The starting design is a 72-residue minibinder with two helices and a long acidic tail. It sits against a largely hydrophobic patch on its target, an SRPBCC family protein from Nocardioides. However plausible they look, all structures and binding effects described here are computed, not measured.

Target sequence: MRYAQTATTSAPVQRLWAAVIDVERWPEWMETYESVRRNQPGPLRPGHTAHVKQKGLAGGDWTVTEFDEGSVFSWENVKPGVRFVGRHAVAAEPSGGSRVMLSFEASGPLSGLVRLFYGRKVRAYLDIEAARLAAAAVKVA

Starting design: SSEEEEQMKLFARILSNLRRLRRSDDDDEENRREKLELLKDIKKLIQRLFGDDDDDDDDEDAEDEDEDEDDD

Here is the predicted structure of the unmutated complex.
Amino acid sequence: MRYAQTATTSAPVQRLWAAVIDVERWPEWMETYESVRRNQPGPLRPGHTAHVKQKGLAGGDWTVTEFDEGSVFSWENVKPGVRFVGRHAVAAEPSGGSRVMLSFEASGPLSGLVRLFYGRKVRAYLDIEAARLAAAAVKVA
Amino acid sequence: SSEEEEQMKLFARILSNLRRLRRSDDDDEENRREKLELLKDIKKLIQRLFGDDDDDDDDEDAEDEDEDEDDD
Repeated sequence: MRYAQTATTSAPVQRLWAAVIDVERWPEWMETYESVRRNQPGPLRPGHTAHVKQKGLAGGDWTVTEFDEGSVFSWENVKPGVRFVGRHAVAAEPSGGSRVMLSFEASGPLSGLVRLFYGRKVRAYLDIEAARLAAAAVKVA
Repeated sequence: SSEEEEQMKLFARILSNLRRLRRSDDDDEENRREKLELLKDIKKLIQRLFGDDDDDDDDEDAEDEDEDEDDD
């Protein structure tokens, strides 16, 4: 299973990125999140973890696997039989402002069942989250 | 950890039920009932692994009370 969504904002890319990496504040902006609690101090970097709980979904620990400052971060949640990857990228728009690009991937033997039972919810959540991050970039100034 | 052990148990039960479902024959009414029960169990196990308690309660009530009556 793989799904991606984008949203644009008038905010500069630096402000959009600041919202994207401020993960413990996501529940303030995105109604799909109940909590995000980081386990290590300091700026996000590969190997850092966070406990993430979303509405209607099991909570779990996500491990940062990719972090390019000002550009992209990814994290993964690995369970028996399935691996989830969330990717968060930003870029400046040629016309001004910026865009956020979110993607979700589920792989492994159980990924077909995840798509069957949770595919609609995952797509709906990514649509909401892209829009809310873009909106948060304007407000967080 | 005990959370990892619980997840491994859930995964093993899902695989066991999927193997039983693949061996089940549709031609017999008793086998059809067993197949439906296996599908319900797989759904509940998936929801325990990836959903939360509210989803389990709603789905459990809706499925257990009405659909097994007809063997459809």

On the binder's first helix, Q7, M8 and F11 gather around target P80, while F11 and I14 touch target L110. On the second, I42, K43 and I46 cover a target helix bearing L113, F117 and Y118. Binder F50 nestles among target K79, V82, F84, L110, V114 and Y118, and its backbone hydrogen-bonds to that of target A58. In the tail, D52 and D55 form salt bridges with target K53 and K121, respectively.

## Round 1: Q7E

It would seem that Q7E leaves predicted affinity for the target far lower. Binder Q7 rests on target P80, and with glutamate there the binder has no reliable placement. The two side chains are similar in shape, so the added charge is the likely difficulty in this design, although the contacts do not show why.

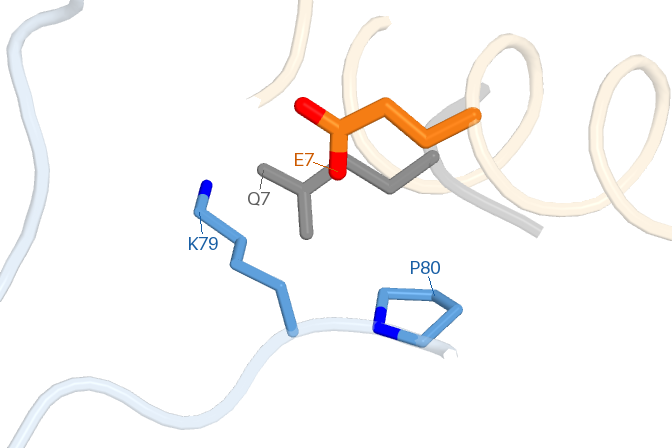
Q7E near target K79 and P80, with the old side chain in gray, the new one in orange and target residues in blue. Throughout, dashed lines are the polar contacts of just the one model drawn; some don't hold up in repeat predictions, and the text doesn't count them.

## Round 2: I46M

The I46M variant outperforms the running best in predicted binding. On the second helix, isoleucine touches target L113, F117 and Y118; methionine touches L113, V114 and F117 as the binder shifts. Its longer, unbranched side chain may follow this hydrophobic surface more easily. I46M is carried forward.

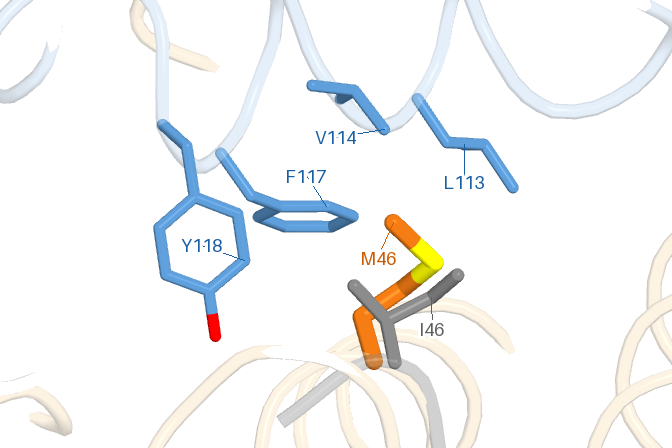
I46M beside target L113, V114, F117 and Y118.

## Round 3: Q7E/D27A/L39H

Binding is computed for Q7E/D27A/L39H, which hurts it severely. Beforehand, binder Q7 meets target P80, loop residue D27 has no steady partner, and L39 on the second helix grazes target F117. The variant cannot be placed with confidence. Round 1 makes Q7E a suspect, but the other substitutions may contribute.

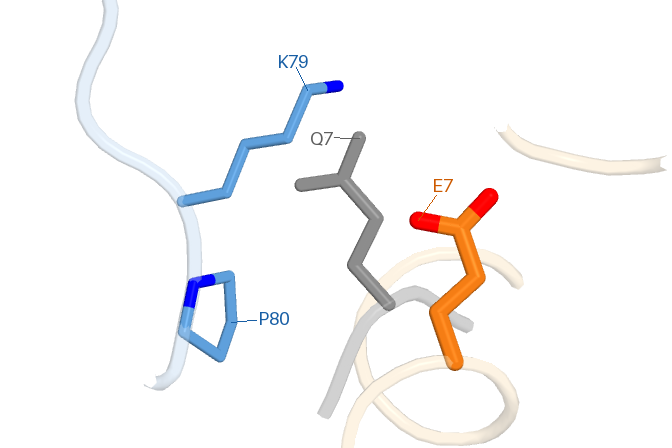
Q7E overlaid on the earlier pose, near target K79 and P80.

## Round 4: D70E

For the D70E variant, the modelled interface binds about as before. The binder shifts, but neither acid makes a lasting target contact from this position near the tail's end. Lengthening the side chain while preserving its charge seems to matter little, and D70 stays.

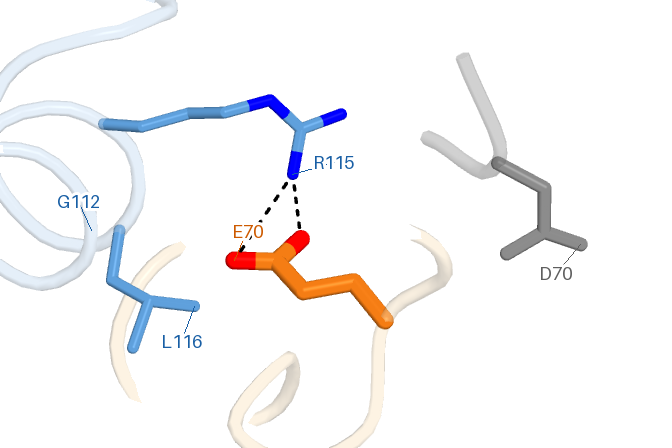
D70E with the old binder overlaid on the new pose, near target G112, R115 and L116.

## Round 5: F11R/D52V/E69K

F11R/D52V/E69K appears to leave predicted affinity much lower. Binder F11 ordinarily lies against target P80, G81 and L110. In the tail, D52 touches target G56 and pairs with target K53, despite the target's like-charged E34 nearby, while binder E69 has no stable contact.

No dependable pose emerges for the variant. Putting a charge on a nonpolar patch and removing a salt bridge could both be costly, but their effects cannot be separated here.

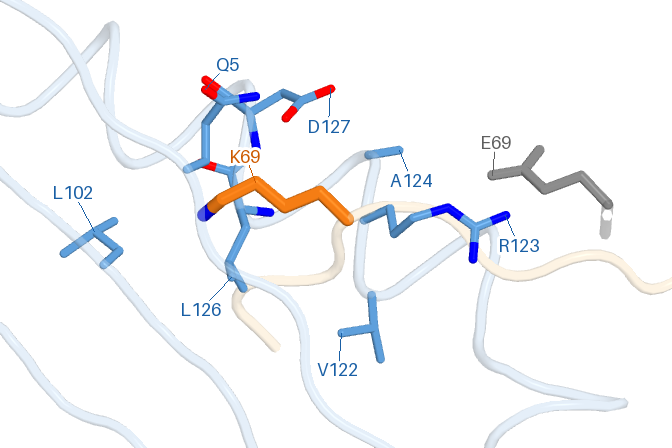
E69K overlaid on the earlier pose, with target residues including R123, A124 and D127.

## Round 6: L39Q/K43L/D68N

In predicted binding, L39Q/K43L/D68N falls far short of the running best. Binder K43 lies against target F117 and L39 brushes it, whereas tail residue D68 has no regular partner. The variant's position is too uncertain to read new contacts. Lysine can offer an aromatic ring both a hydrocarbon stem and a positive charge, so disturbing the surroundings of target F117 is one possible cause.

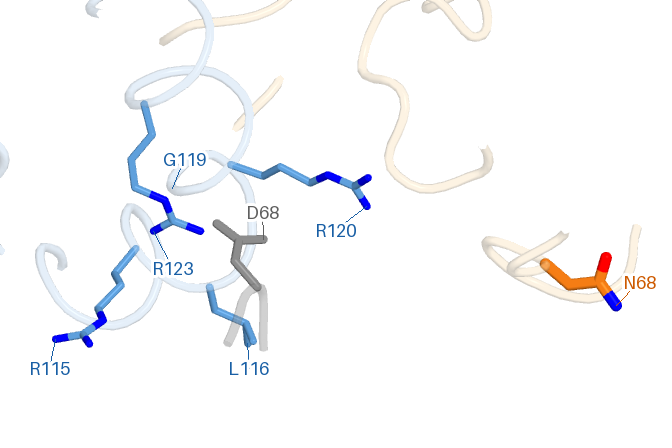
D68N overlaid on the earlier pose, near target R115, L116, G119, R120 and R123.

## Round 7: Q7E/K44A/D68V

Evaluation of Q7E/K44A/D68V predicts a large loss of binding. Binder K44 on the second helix and D68 in the tail have no steady target contacts to lose, yet the variant finds no convincing placement. Suspicion again falls on Q7E, next to target P80, though this round does not isolate it.

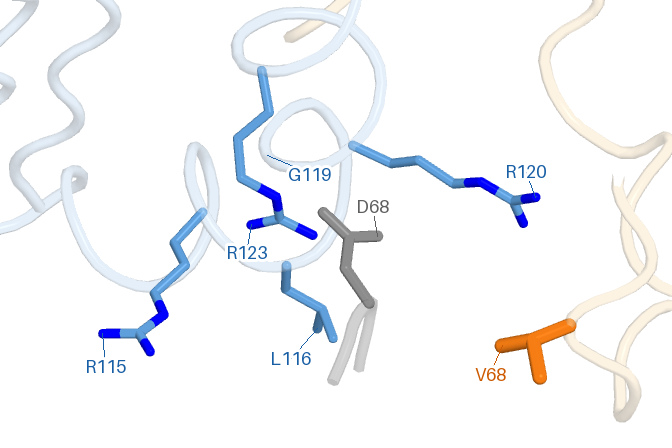
D68V overlaid on the earlier pose, near target R115, L116, G119, R120 and R123.

## Round 8: E67L

With E67L, the interface is expected to bind no differently. Tail residue E67 has no settled contact, whereas leucine reaches target L116 and F117 in a shifted pose. An added hydrophobic contact need not bring a gain, perhaps because pinning down a flexible tail has its own cost. The substitution is not kept.

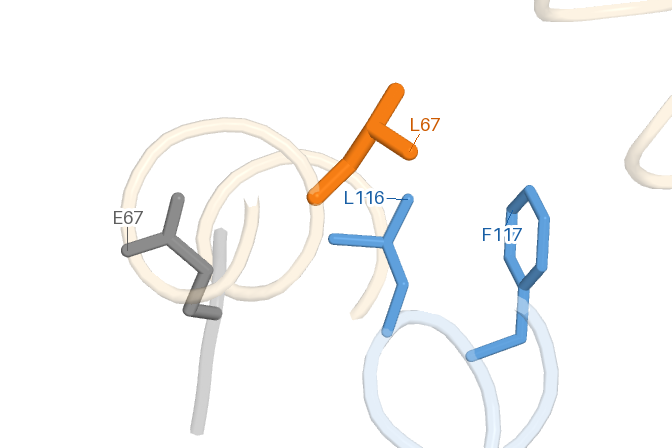
E67L beside target L116 and F117, with the old binder overlaid on the new pose.

## Round 9: Q7E

Q7E, now alone on the I46M design, would seem to leave predicted affinity far lower. Glutamine's contact with target P80 again gives way to an uncertain pose. This substitution is therefore sufficient to produce losses like those of rounds 3 and 7, although that does not clear its companions.

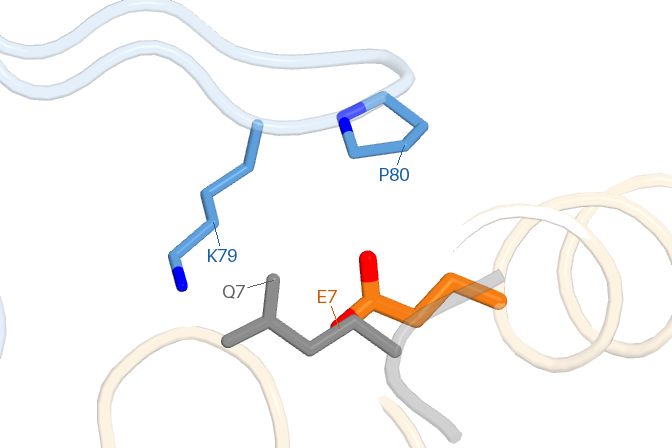
Q7E beside target K79 and P80.

## Round 10: D53P/D58E/D64V

The D53P/D58E/D64V variant's modelled binding far outperforms the running best. None of the replaced tail aspartates holds a steady target contact. In the new pose, binder P53 lies against target F117 and Y118, E58 skims target R120, and V64 remains without a partner. Binder M46 also gains contact with target Y118, and binder D54 settles against target F117, forming a backbone-to-backbone hydrogen bond.

Proline restricts the backbone and offers a nonpolar ring to aromatic neighbors, so it may organize the start of the tail. Reduced negative charge could also matter, and no substitution is tested alone. All three are carried forward.

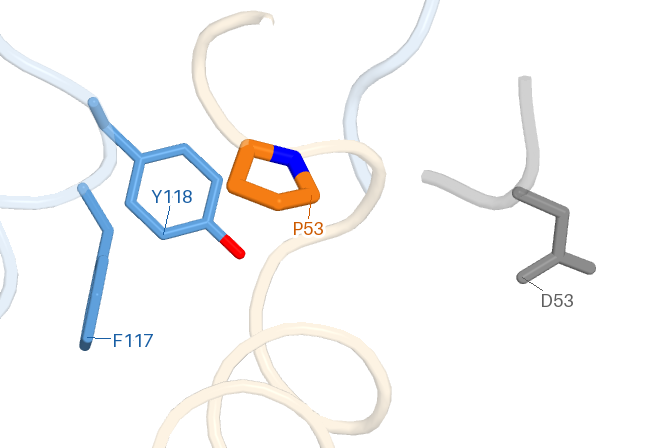
D53P beside target F117 and Y118, with the old binder overlaid on the new pose.

## Round 11: L39K/M46F/D56S

Binding is modelled for L39K/M46F/D56S, which weakens it. Compared with methionine, binder F46 keeps target L113, F117 and Y118 but trades V114 for L110. Binder K39 loses leucine's light touch on target F117, while S56, like the aspartate, only grazes target R120.

Elsewhere, binder I42 loses target L113 and binder F50 loses target L110. A rigid ring at position 46 may crowd out its neighbors, though the accompanying substitutions could share the blame.

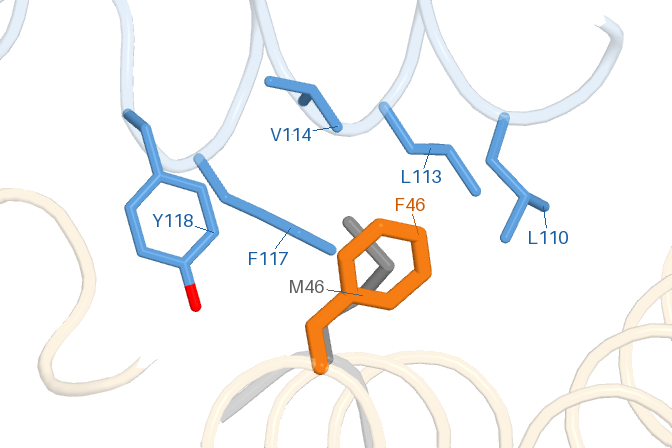
M46F among target L110, L113, V114, F117 and Y118.

## Round 12: Q7E

For Q7E on the present running best, the predicted interface binds about equally well. Binder E7 keeps the contact with target P80 and adds a salt bridge to target K79. The substitutions from round 10 may anchor the binder enough to tolerate a previously damaging change, while the cost of taking water away from the charges may cancel the bridge's benefit. Q7 stays.

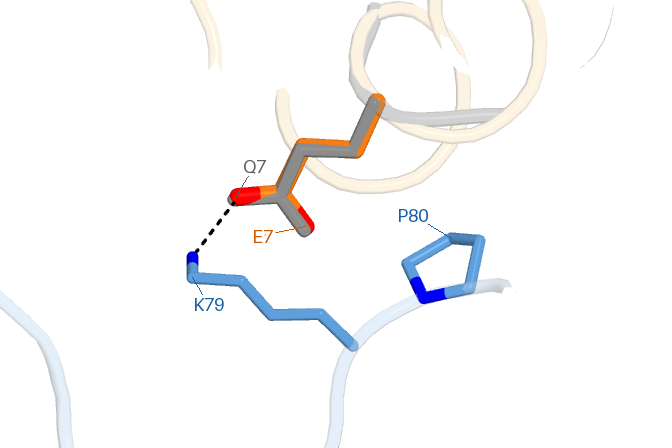
Q7E next to target K79 and P80.

## Round 13: P53Y

It would seem that P53Y lowers computed affinity. Tyrosine still touches target F117 and Y118, but the pose moves, binder M46 no longer packs against target Y118, and binder D55 loses its backbone hydrogen bond to target R120. This suggests that proline's compact shape or backbone restraint supports neighboring contacts in a way a large aromatic residue does not.

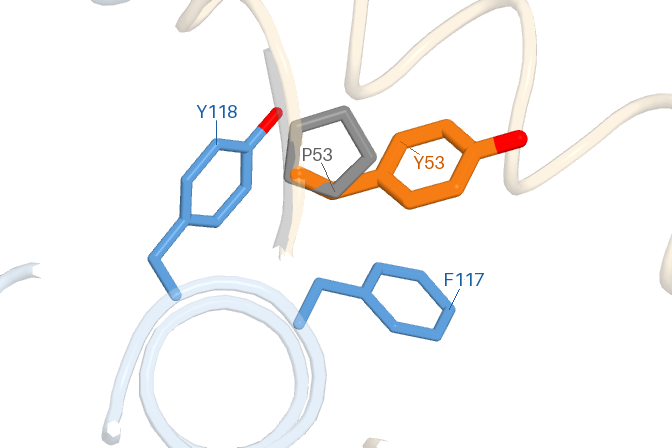
P53Y beside target F117 and Y118.

## Round 14: E37R

The E37R variant's predicted binding parallels the running best. Neither glutamate nor arginine steadily engages the target from this second-helix position, which probably explains why even a charge reversal has little effect. The running best is unchanged.

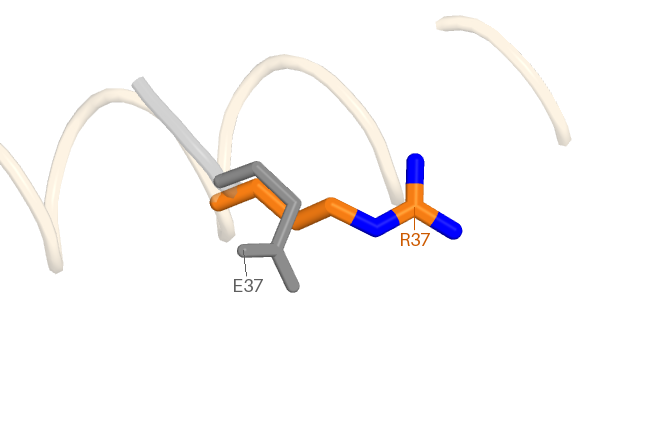
E37R, with no target residue close enough to be drawn.

## Round 15: F50I/E58N/D72E

Binding is computed for F50I/E58N/D72E, which neither helps nor hurts appreciably. Binder I50 retains the backbone bond to target A58 and the contacts with target F84 and Y118, but gives up K79, V82 and L110. As the pose shifts, binder L49 picks up target K79, possibly compensating. In the tail, N58 loses a faint contact with target R120, and position 72 stays unengaged. The variant is not adopted.

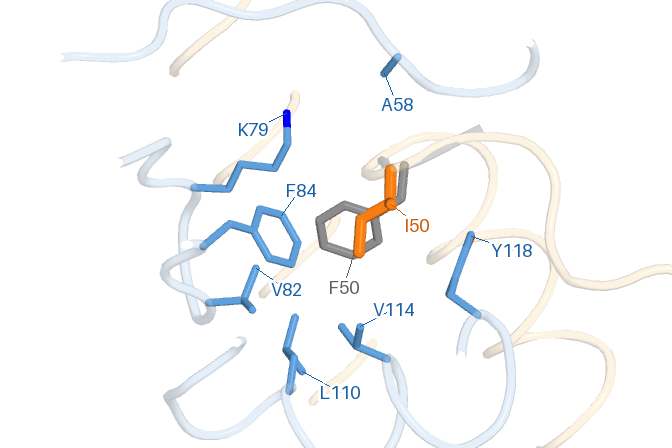
F50I among target A58, K79, V82, F84, L110, V114 and Y118.

## Round 16: Q7E/D66A/D70E

For Q7E/D66A/D70E, the interface is predicted to bind much like the running best. Binder E7 again adds a salt bridge with target K79 while staying on target P80. Tail positions 66 and 70 have no persistent contacts before or after, consistent with a result that repeats round 12. None of these substitutions is kept.

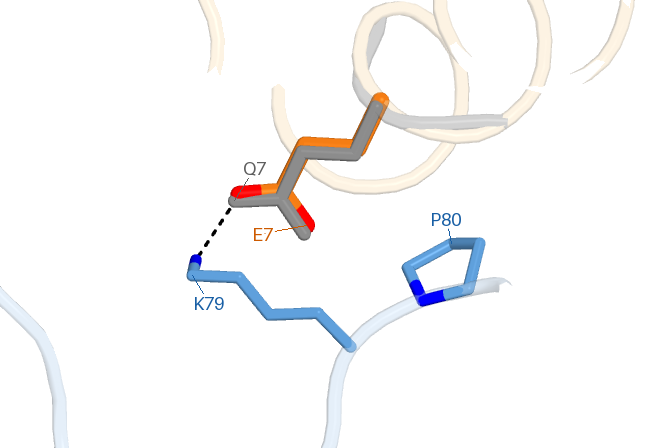
Q7E alongside target K79 and P80.

## The final design and what the target favors

The best design overall is I46M/D53P/D58E/D64V, from round 10. Its predicted binding is far better than that of the starting design, and its interface is modelled with confidence.

Final design: SSEEEEQMKLFARILSNLRRLRRSDDDDEENRREKLELLKDIKKLMQRLFGDPDDDDEDEDAEVEDEDEDDD

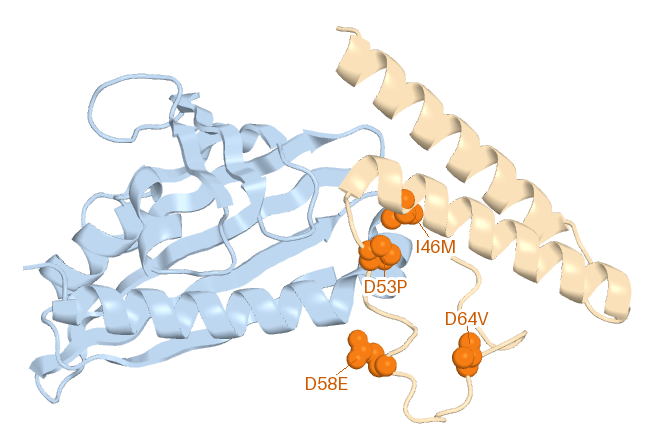
The final complex, with the target in pale blue, the binder in pale orange and side chains that differ from the start as orange spheres.

The predictions favor nonpolar coverage of target L110, L113, V114, F117 and Y118. Binder F11, I14, L18 and I42 supply part of it, together with K43 against target F117, while Q7, M8 and F11 cover target P80. At binder position 46, flexible methionine is preferred to isoleucine. Position 50 holds a hydrophobic side chain against target F84 and Y118 and a backbone bond to target A58; phenylalanine serves, as does isoleucine in the one combination tried.

Just beyond the second helix, the predictions favor proline over tyrosine at binder position 53, with D54 and D55 hydrogen-bonding along the target stretch from F117 to K121. Single substitutions at binder positions 37, 67 and 70 offer no predicted gain.

Glutamine is the safer choice at binder position 7, since glutamate is tolerated only after the tail changes of round 10. The predictions also argue for caution with a bulky ring at 46, a charge at 11, polar replacements for L39, and hydrophobic replacements for K43 or D52, although each of these warnings comes from substitutions made in combination.